Stepwise Redesign of a 72-Residue Minibinder for an HNH Endonuclease

The target is an HNH endonuclease from a Pseudonocardiales bacterium.

Target sequence: MSRRVLWLAALLALTGCATTPDADVTAVIATSAPGPVSAGTPTVLAAESCRVLDGRADARCTPGALNPDITQDTIHSTICAPGWIDTVTPPASYGTALKLQQMRDFGETGSPLNYKEDHLIPLSIGGAPRDPHNLFPQPTAKTTEKEDLEDHLYKAVCSGQMTLTAAQATMRHDWTH

Starting binder: MTRRERFERAYRQLRRAHPEVFPADPDDPPEFDLTPEEREFVFLEYLKDNGVDPEEYPLAAEVFRELFAADQ

Structure prediction before any mutation:
Amino acid sequence: MSRRVLWLAALLALTGCATTPDADVTAVIATSAPGPVSAGTPTVLAAESCRVLDGRADARCTPGALNPDITQDTIHSTICAPGWIDTVTPPASYGTALKLQQMRDFGETGSPLNYKEDHLIPLSIGGAPRDPHNLFPQPTAKTTEKEDLEDHLYKAVCSGQMTLTAAQATMRHDWTH
Amino acid sequence: MTRRERFERAYRQLRRAHPEVFPADPDDPPEFDLTPEEREFVFLEYLKDNGVDPEEYPLAAEVFRELFAADQ
Repeated sequence: MSRRVLWLAALLALTGCATTPDADVTAVIATSAPGPVSAGTPTVLAAESCRVLDGRADARCTPGALNPDITQDTIHSTICAPGWIDTVTPPASYGTALKLQQMRDFGETGSPLNYKEDHLIPLSIGGAPRDPHNLFPQPTAKTTEKEDLEDHLYKAVCSGQMTLTAAQATMRHDWTH
Repeated sequence: MTRRERFERAYRQLRRAHPEVFPADPDDPPEFDLTPEEREFVFLEYLKDNGVDPEEYPLAAEVFRELFAADQ
């Protein structure tokens, strides 16, 4: 069963009134400013490449930056509040552009279609939305496993079974274990 | 509005929304150092996220290449 069948069922985009360009331009202004990104400097050392290994980001490039507005005492008005995470989610186009830059900088040679730009510390537990130090090109084969852990940690934080800091540390240490 | 005109409008909106990929001054270095093919990929993925049928991607890519070349 091909996911391309779902495209045909999505009904057409450009027949006049169906699809407008993404309106997230104003939302981009309301989010945290993007962090600096190294531009144009080739990575010299192969041993220093920040390649993703078995779904694990390299902490030299992606140590896991935090959203400064999210603290233990604000979780119920932010990450645990329905709909709040959507207000800080960056436009998909930003993630696509950063993925392409990082794949080159990290030495990833596969097709971009096989990678998803992924937050090391998810937005749901206070990860920085746009900071390149919290983002990396995740092989798509690894995304379900990471999402399952993220859902578990989110529920534990919002129910009070785990602190925000402990959940964040779990993602930074080695989320695959 | 024709399909071509819709893709032209989408290109202009994407360009304005993402100065990190498409700087307003063409003489300024962009924050993200993408090739023309990579910028075309960003545009096509933007259209995909807005529900554009993949059958239209050849025309959309043609429009992108024309407009991007003109903006150099």

All structures and all changes in binding described here were computed, not measured at the bench.

1. The first step made two replacements in the binder's helix 2, E to Y at position 45 and Y to M at position 46. The pair came out far behind the starting design in the prediction, so the start remained the current lead. There, E45 had packed against the target's T96, while Y46 had only grazed the target's S93. The model could not place the double variant reliably, so its contacts cannot explain the drop or divide it between the two replacements.

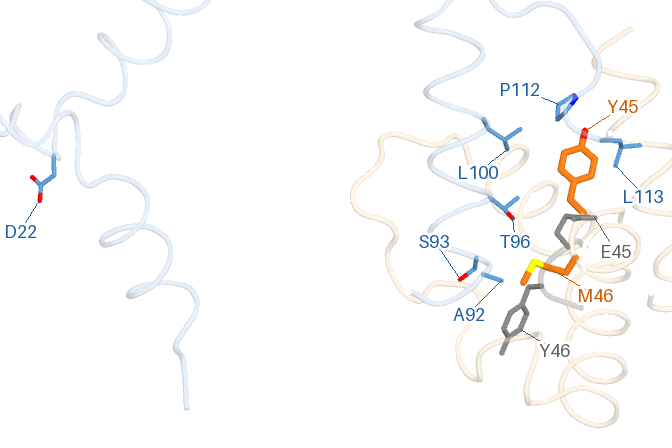
Close-up of E to Y at position 45 and Y to M at position 46, with the old side chains in gray, the new ones in orange and target residues including S93, T96 and L113 in blue. These views use one predicted model apiece and draw its polar contacts as dashes; the text counts only contacts that most of the models share.

2. The second step changed a loop residue of the binder, D to S at position 25. This variant scored above the start in the prediction and became the current lead. Neither D25 nor S25 made a lasting contact with the target, although the binder's modelled position shifted. The replacement removed a negative charge, but the contacts do not show why that should have helped.

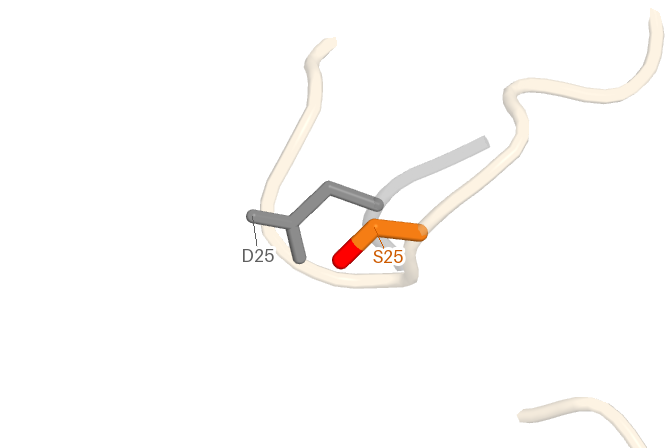
Close-up of D to S at position 25, where no target residue lies close enough to be drawn.

3. Next came E to D at position 20, in a binder loop. It came out behind the current lead in the prediction and was set aside. In the lead, E20 packed against the target's Y94 and formed a salt bridge with the target's R130. D20 kept the salt bridge but lost Y94, probably because aspartate is the shorter side chain. Elsewhere, the binder's H18 also lost Y94, and its L34 lost the target's L100.

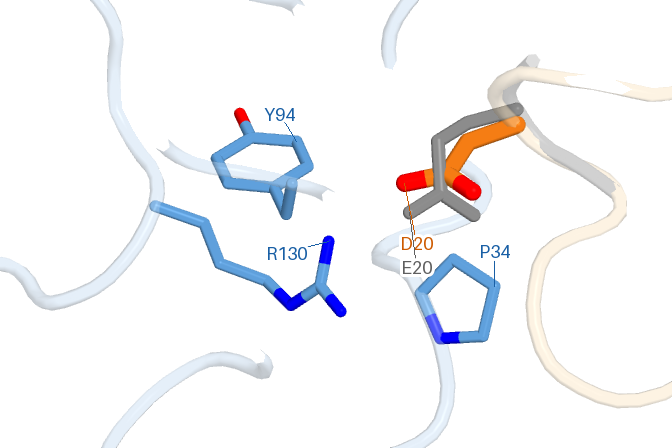
Close-up of E to D at position 20, with target residues P34, Y94 and R130, the old binder laid onto the new pose.

4. The fourth step paired two helix 2 replacements, F to L at position 41 and V to A at position 42. Predicted binding fell far below that of the current lead, which was retained. F41 had packed against the target's T96, L100, P112 and L113; L41 kept L100 and P112, lost the other two and picked up I29. V42 had packed on T96 and A97, whereas A42 made only glancing contact with T96 and L100. Both new side chains are smaller, which may have left the site less well filled, but this step could not say which one mattered more.

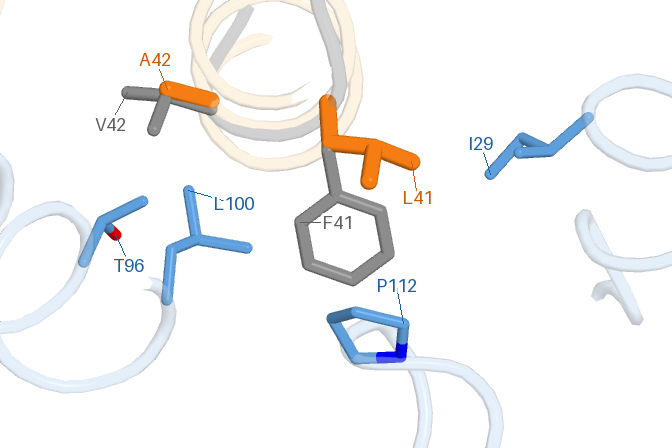
Close-up of F to L at position 41 and V to A at position 42, with target residues I29, T96, L100 and P112, the old binder laid onto the new pose.

5. Here F to L at position 41 was tried alone. It too came out far behind the current lead in the prediction, so this replacement was enough by itself for a large loss, and any share due to A42 in the previous step stays unknown. L41 again exchanged the target's T96 and L113 for I29. New contacts elsewhere, including a hydrogen bond from the binder's E45 to T96, did not make up for it. The likely reason is that leucine lacks the breadth of phenylalanine's ring.

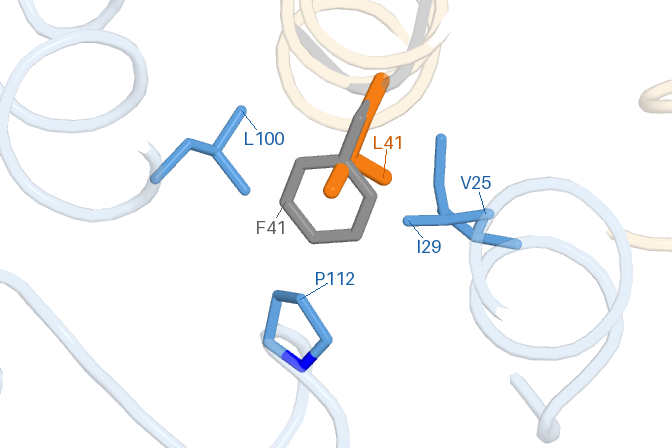
Close-up of F to L at position 41, with target residues V25, I29, L100 and P112, the old binder laid onto the new pose.

6. The sixth step combined E to L at position 20 with F to Y at position 41. The double variant scored far below the current lead in the prediction, and the lead was unchanged. Leucine cannot form the salt bridge that E20 made with the target's R130, and tyrosine brings a polar hydroxyl to a position that had packed mostly against greasy target residues. Either could have hurt, but the model gave no dependable pose, so the cause remains open.

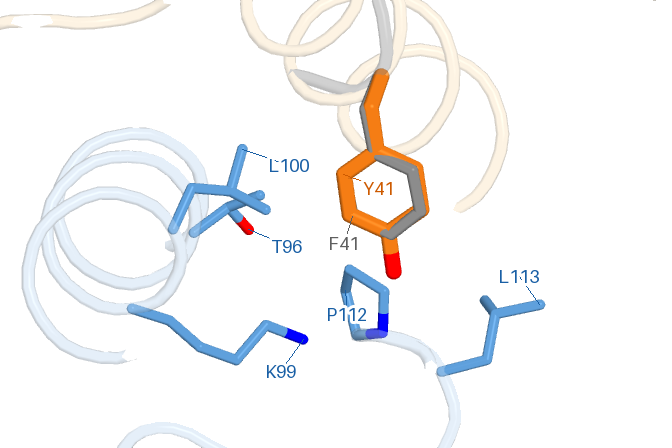
Close-up of F to Y at position 41, with target residues T96, K99, L100, P112 and L113, the variant laid onto the earlier design's pose.

7. Position 20 was then changed alone, E to V. The outcome was again far behind the current lead in the prediction, and E20 was kept. V20 held no lasting contact with the target, losing both Y94 and the salt bridge with R130, as expected of a short, uncharged side chain. The binder's H18 also lost its packing on the target's P91, S93 and Y94, while a few new contacts formed elsewhere.

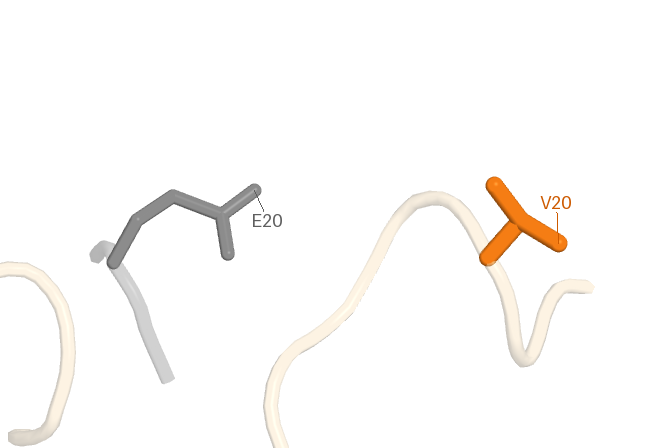
Close-up of E to V at position 20, where no target residue lies close enough to be drawn, the old binder laid onto the new pose.

8. The next replacement was L to S at position 34, in the binder loop just before helix 2. It scored far below the current lead in the prediction, and L34 stayed. L34 had packed against the target's A97, L100 and Q101. Serine is small and polar, so it probably could not fill that largely greasy spot, though the variant's own pose was too uncertain to check.

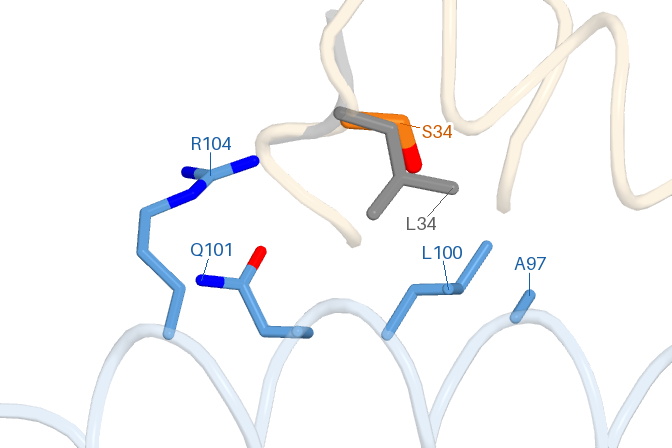
Close-up of L to S at position 34, with target residues A97, L100, Q101 and R104, the variant laid onto the earlier design's pose.

9. This step joined E to H at position 20 with E to D at position 38, in helix 2. Together they came out far behind the current lead in the prediction, so neither was adopted. D38 kept what E38 had, packing on the target's L100 and a salt bridge with its R104. H20, by contrast, lost all lasting contact, including the salt bridge with R130, perhaps for want of glutamate's negative charge. The binder's L34 also let go of L100 and Q101. The contacts point toward position 20, but the two effects were never separated.

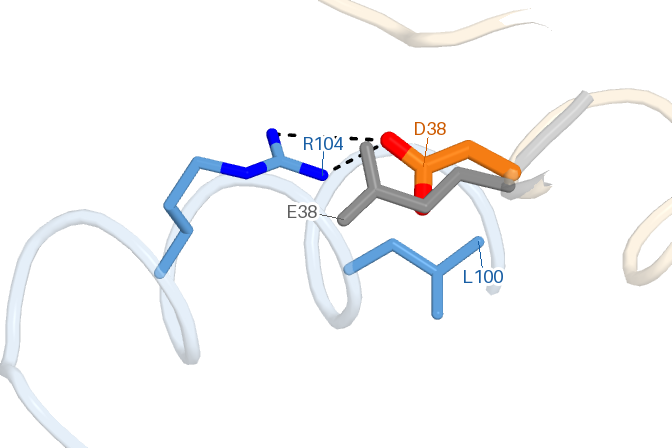
Close-up of E to D at position 38, with target residues L100 and R104.

10. In the tenth step a loop residue of the binder went from H to Y at position 18. The result was far behind the current lead in the prediction, and H18 was kept. H18 had packed against the target's P91, S93 and Y94; Y18 held the first two but lost Y94. The binder's F32 gained packing on the target's Q101, without rescuing the design. Tyrosine's larger ring may simply have suited this spot less well.

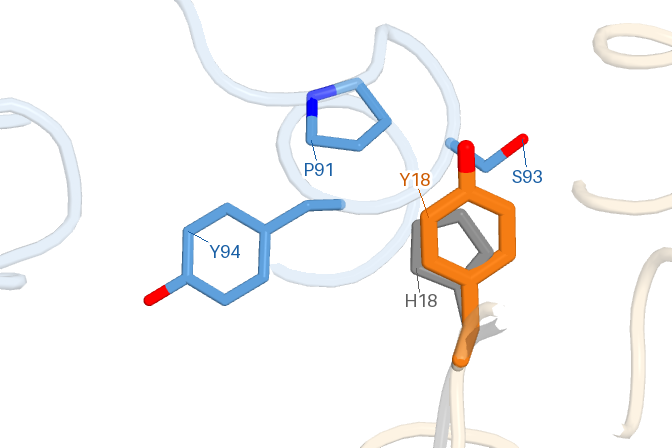
Close-up of H to Y at position 18, with target residues P91, S93 and Y94, the old binder laid onto the new pose.

11. Two helix 2 replacements followed, V to P at position 42 and D to Y at position 49. The pair scored far below the current lead in the prediction and was dropped. P42 kept the target's T96 but lost A97, while position 49 went from grazing the target's A92 to grazing its W7. H18 and E20 of the binder both lost Y94, even as E45 gained a salt bridge with the target's K99. Proline generally fits poorly within a helix, which may have contributed, but the step did not isolate it.

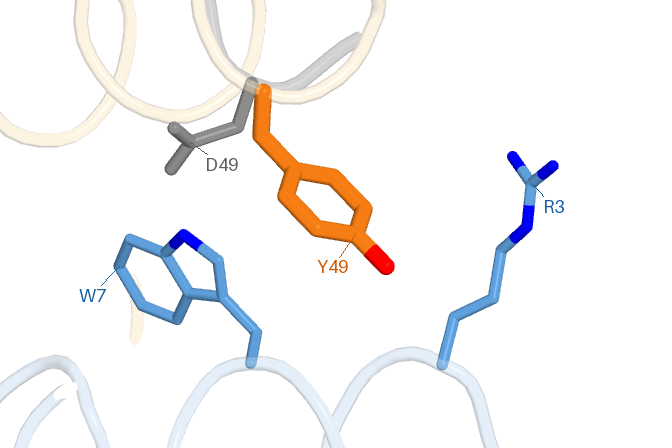
Close-up of D to Y at position 49, with target residues R3 and W7, the old binder laid onto the new pose.

12. Position 18 was tested again, this time H to F. It came out far behind the current lead in the prediction, which held its place. Like tyrosine, F18 kept the target's P91 and S93 and lost Y94. The binder's E20 lost Y94 as well, and L34 lost L100. Since both larger aromatic rings fared badly, aromatic character alone was evidently not enough here.

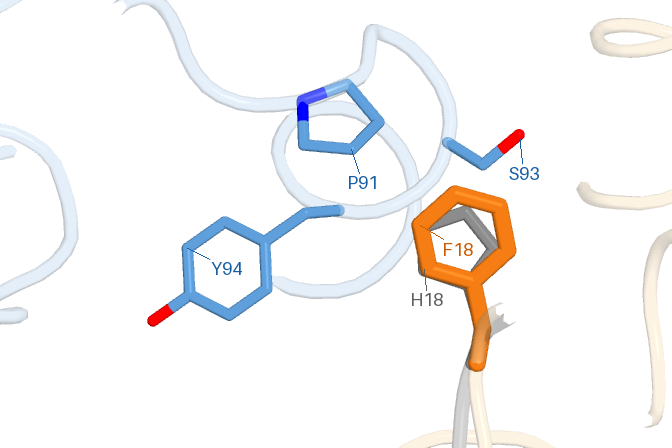
Close-up of H to F at position 18, with target residues P91, S93 and Y94, the old binder laid onto the new pose.

13. The thirteenth step was a small enlargement in helix 2, V to I at position 42. Even so, the variant scored far below the current lead in the prediction, and V42 remained. I42 touched more of the target than V42 had, adding S93 and L100 to T96 and A97. Meanwhile the binder's H18 lost Y94 and its E45 lost T96. The extra bulk may have disturbed these neighbors, so more contact at one position did not mean a better design.

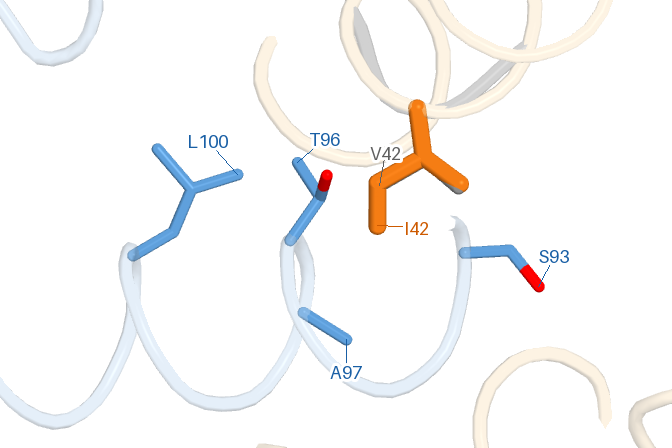
Close-up of V to I at position 42, with target residues S93, T96, A97 and L100, the old binder laid onto the new pose.

14. Two more helix 2 positions were changed together, E to Q at 37 and E to M at 45. The pair came out ahead of the current lead in the prediction and replaced it. E37 had made no lasting contact, whereas Q37 packed on the target's S32, A33 and P34 and its side chain hydrogen-bonded to the backbone of A33. M45 kept T96 and added the target's I29 and L113, greasy residues that plausibly suit methionine better than a charged glutamate. The binder's E40 also gained a hydrogen bond to S32, and its P54 packed on V25. How much each replacement contributed is unknown.

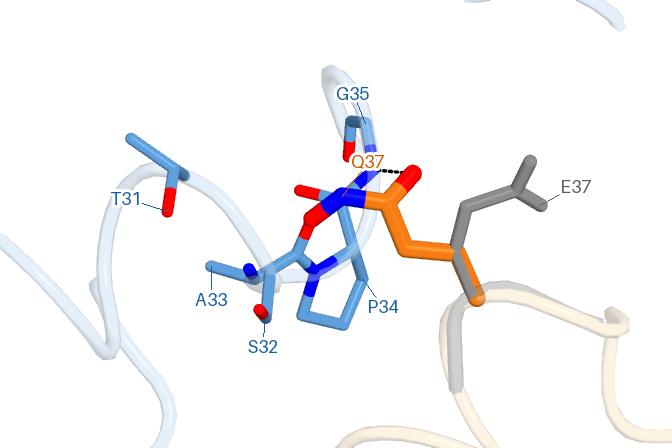
Close-up of E to Q at position 37, with target residues T31, S32, A33, P34 and G35, the old binder laid onto the new pose.

15. Working from that new lead, the next step combined R to Y at position 39 with D to N at position 49, both in helix 2. It came out behind the current lead in the prediction and was not kept. Position 39 had no lasting contact before or after, and position 49 only grazed the target's A92 in both versions. The visible losses lay elsewhere: H18 gave up Y94, and Q37 gave up S32 and A33. Why these replacements should cause that is not clear from the contacts.

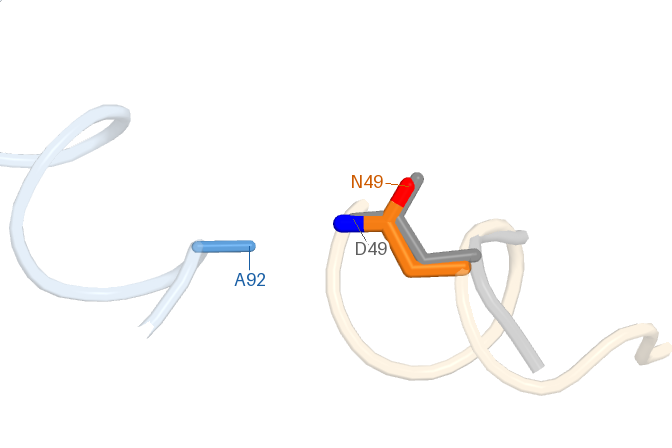
Close-up of D to N at position 49, with target residue A92, the old binder laid onto the new pose.

16. R to Y at position 39 was then made alone. The variant again scored below the current lead in the prediction, so this replacement was unfavorable even without N49. Y39 still made no lasting contact with the target. Losses appeared at other binder residues, with H18 leaving Y94, L34 leaving L100 and Y57 leaving I29. The effect seems indirect, and its origin is unexplained.

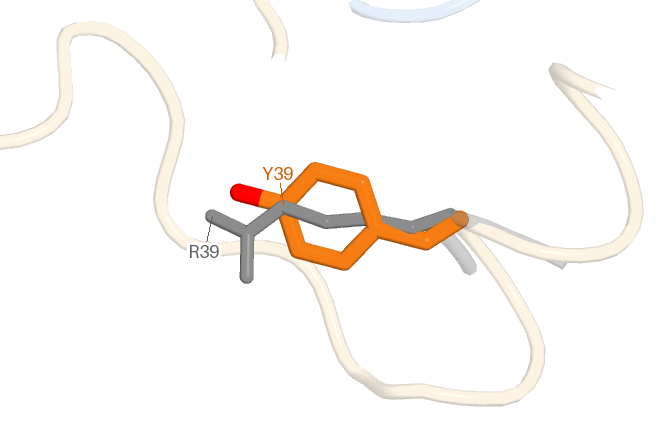
Close-up of R to Y at position 39, where no target residue lies close enough to be drawn.

17. The last step paired Q to M at position 13, in helix 1, with M to R at position 45. It came out far behind the current lead in the prediction, which therefore stood. Position 13 touched nothing steadily in either version. R45 kept the target's T96 but lost I29 and L113, as might be expected when a charged side chain replaces a greasy one. H18 gained a hydrogen bond to S93 but lost Y94. The contacts implicate position 45, though the pair was not separated.

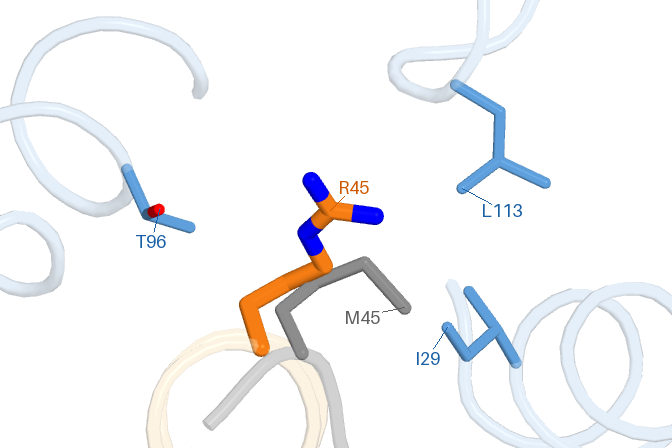
Close-up of M to R at position 45, with target residues I29, T96 and L113.

The best design overall was therefore the one from step 14, which carries S25, Q37 and M45 and comes out ahead of the starting design in the prediction.

Final binder: MTRRERFERAYRQLRRAHPEVFPASPDDPPEFDLTPQEREFVFLMYLKDNGVDPEEYPLAAEVFRELFAADQ

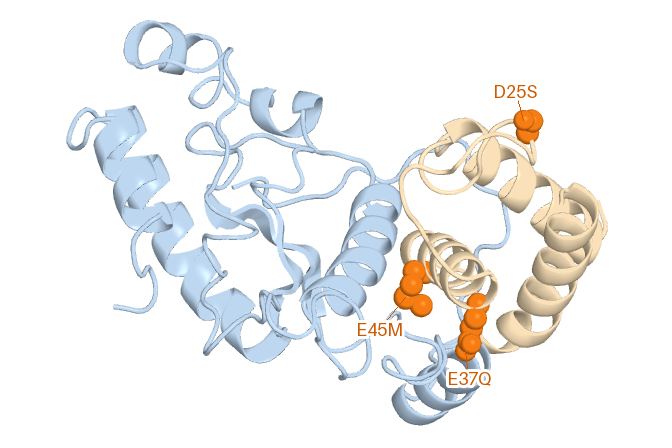
The whole final complex, with the target in pale blue, the binder in pale orange and the side chains that differ from the start as orange spheres.

What this target appears to want is a greasy center framed by polar and charged contacts. The predictions favor phenylalanine at binder position 41, against the target's I29, T96, L100, P112 and L113; leucine failed there alone, while tyrosine was tried only alongside another change. They favor leucine over serine at 34, and valine at 42, where even isoleucine was costly. At 45, methionine appeared in the best design, while tyrosine and arginine appeared only in losing pairs.

Around that center, position 18 favors histidine over the larger aromatics, and position 20 favors glutamate, whose length and charge serve Y94 and R130 together. Glutamate at 38 pairs with R104, though aspartate there was never judged alone. Glutamine at 37 is promising beside S32, A33 and P34, with its credit shared with M45. The backbone of D33, which hydrogen-bonds to Q101 and R104, was never tested.

The predictions advise against trimming the greasy side chains, removing the charge at 20, or assuming that added bulk or added contacts will help. They also suggest care away from the interface: serine at 25 helped and tyrosine at 39 hurt, yet neither touched the target steadily.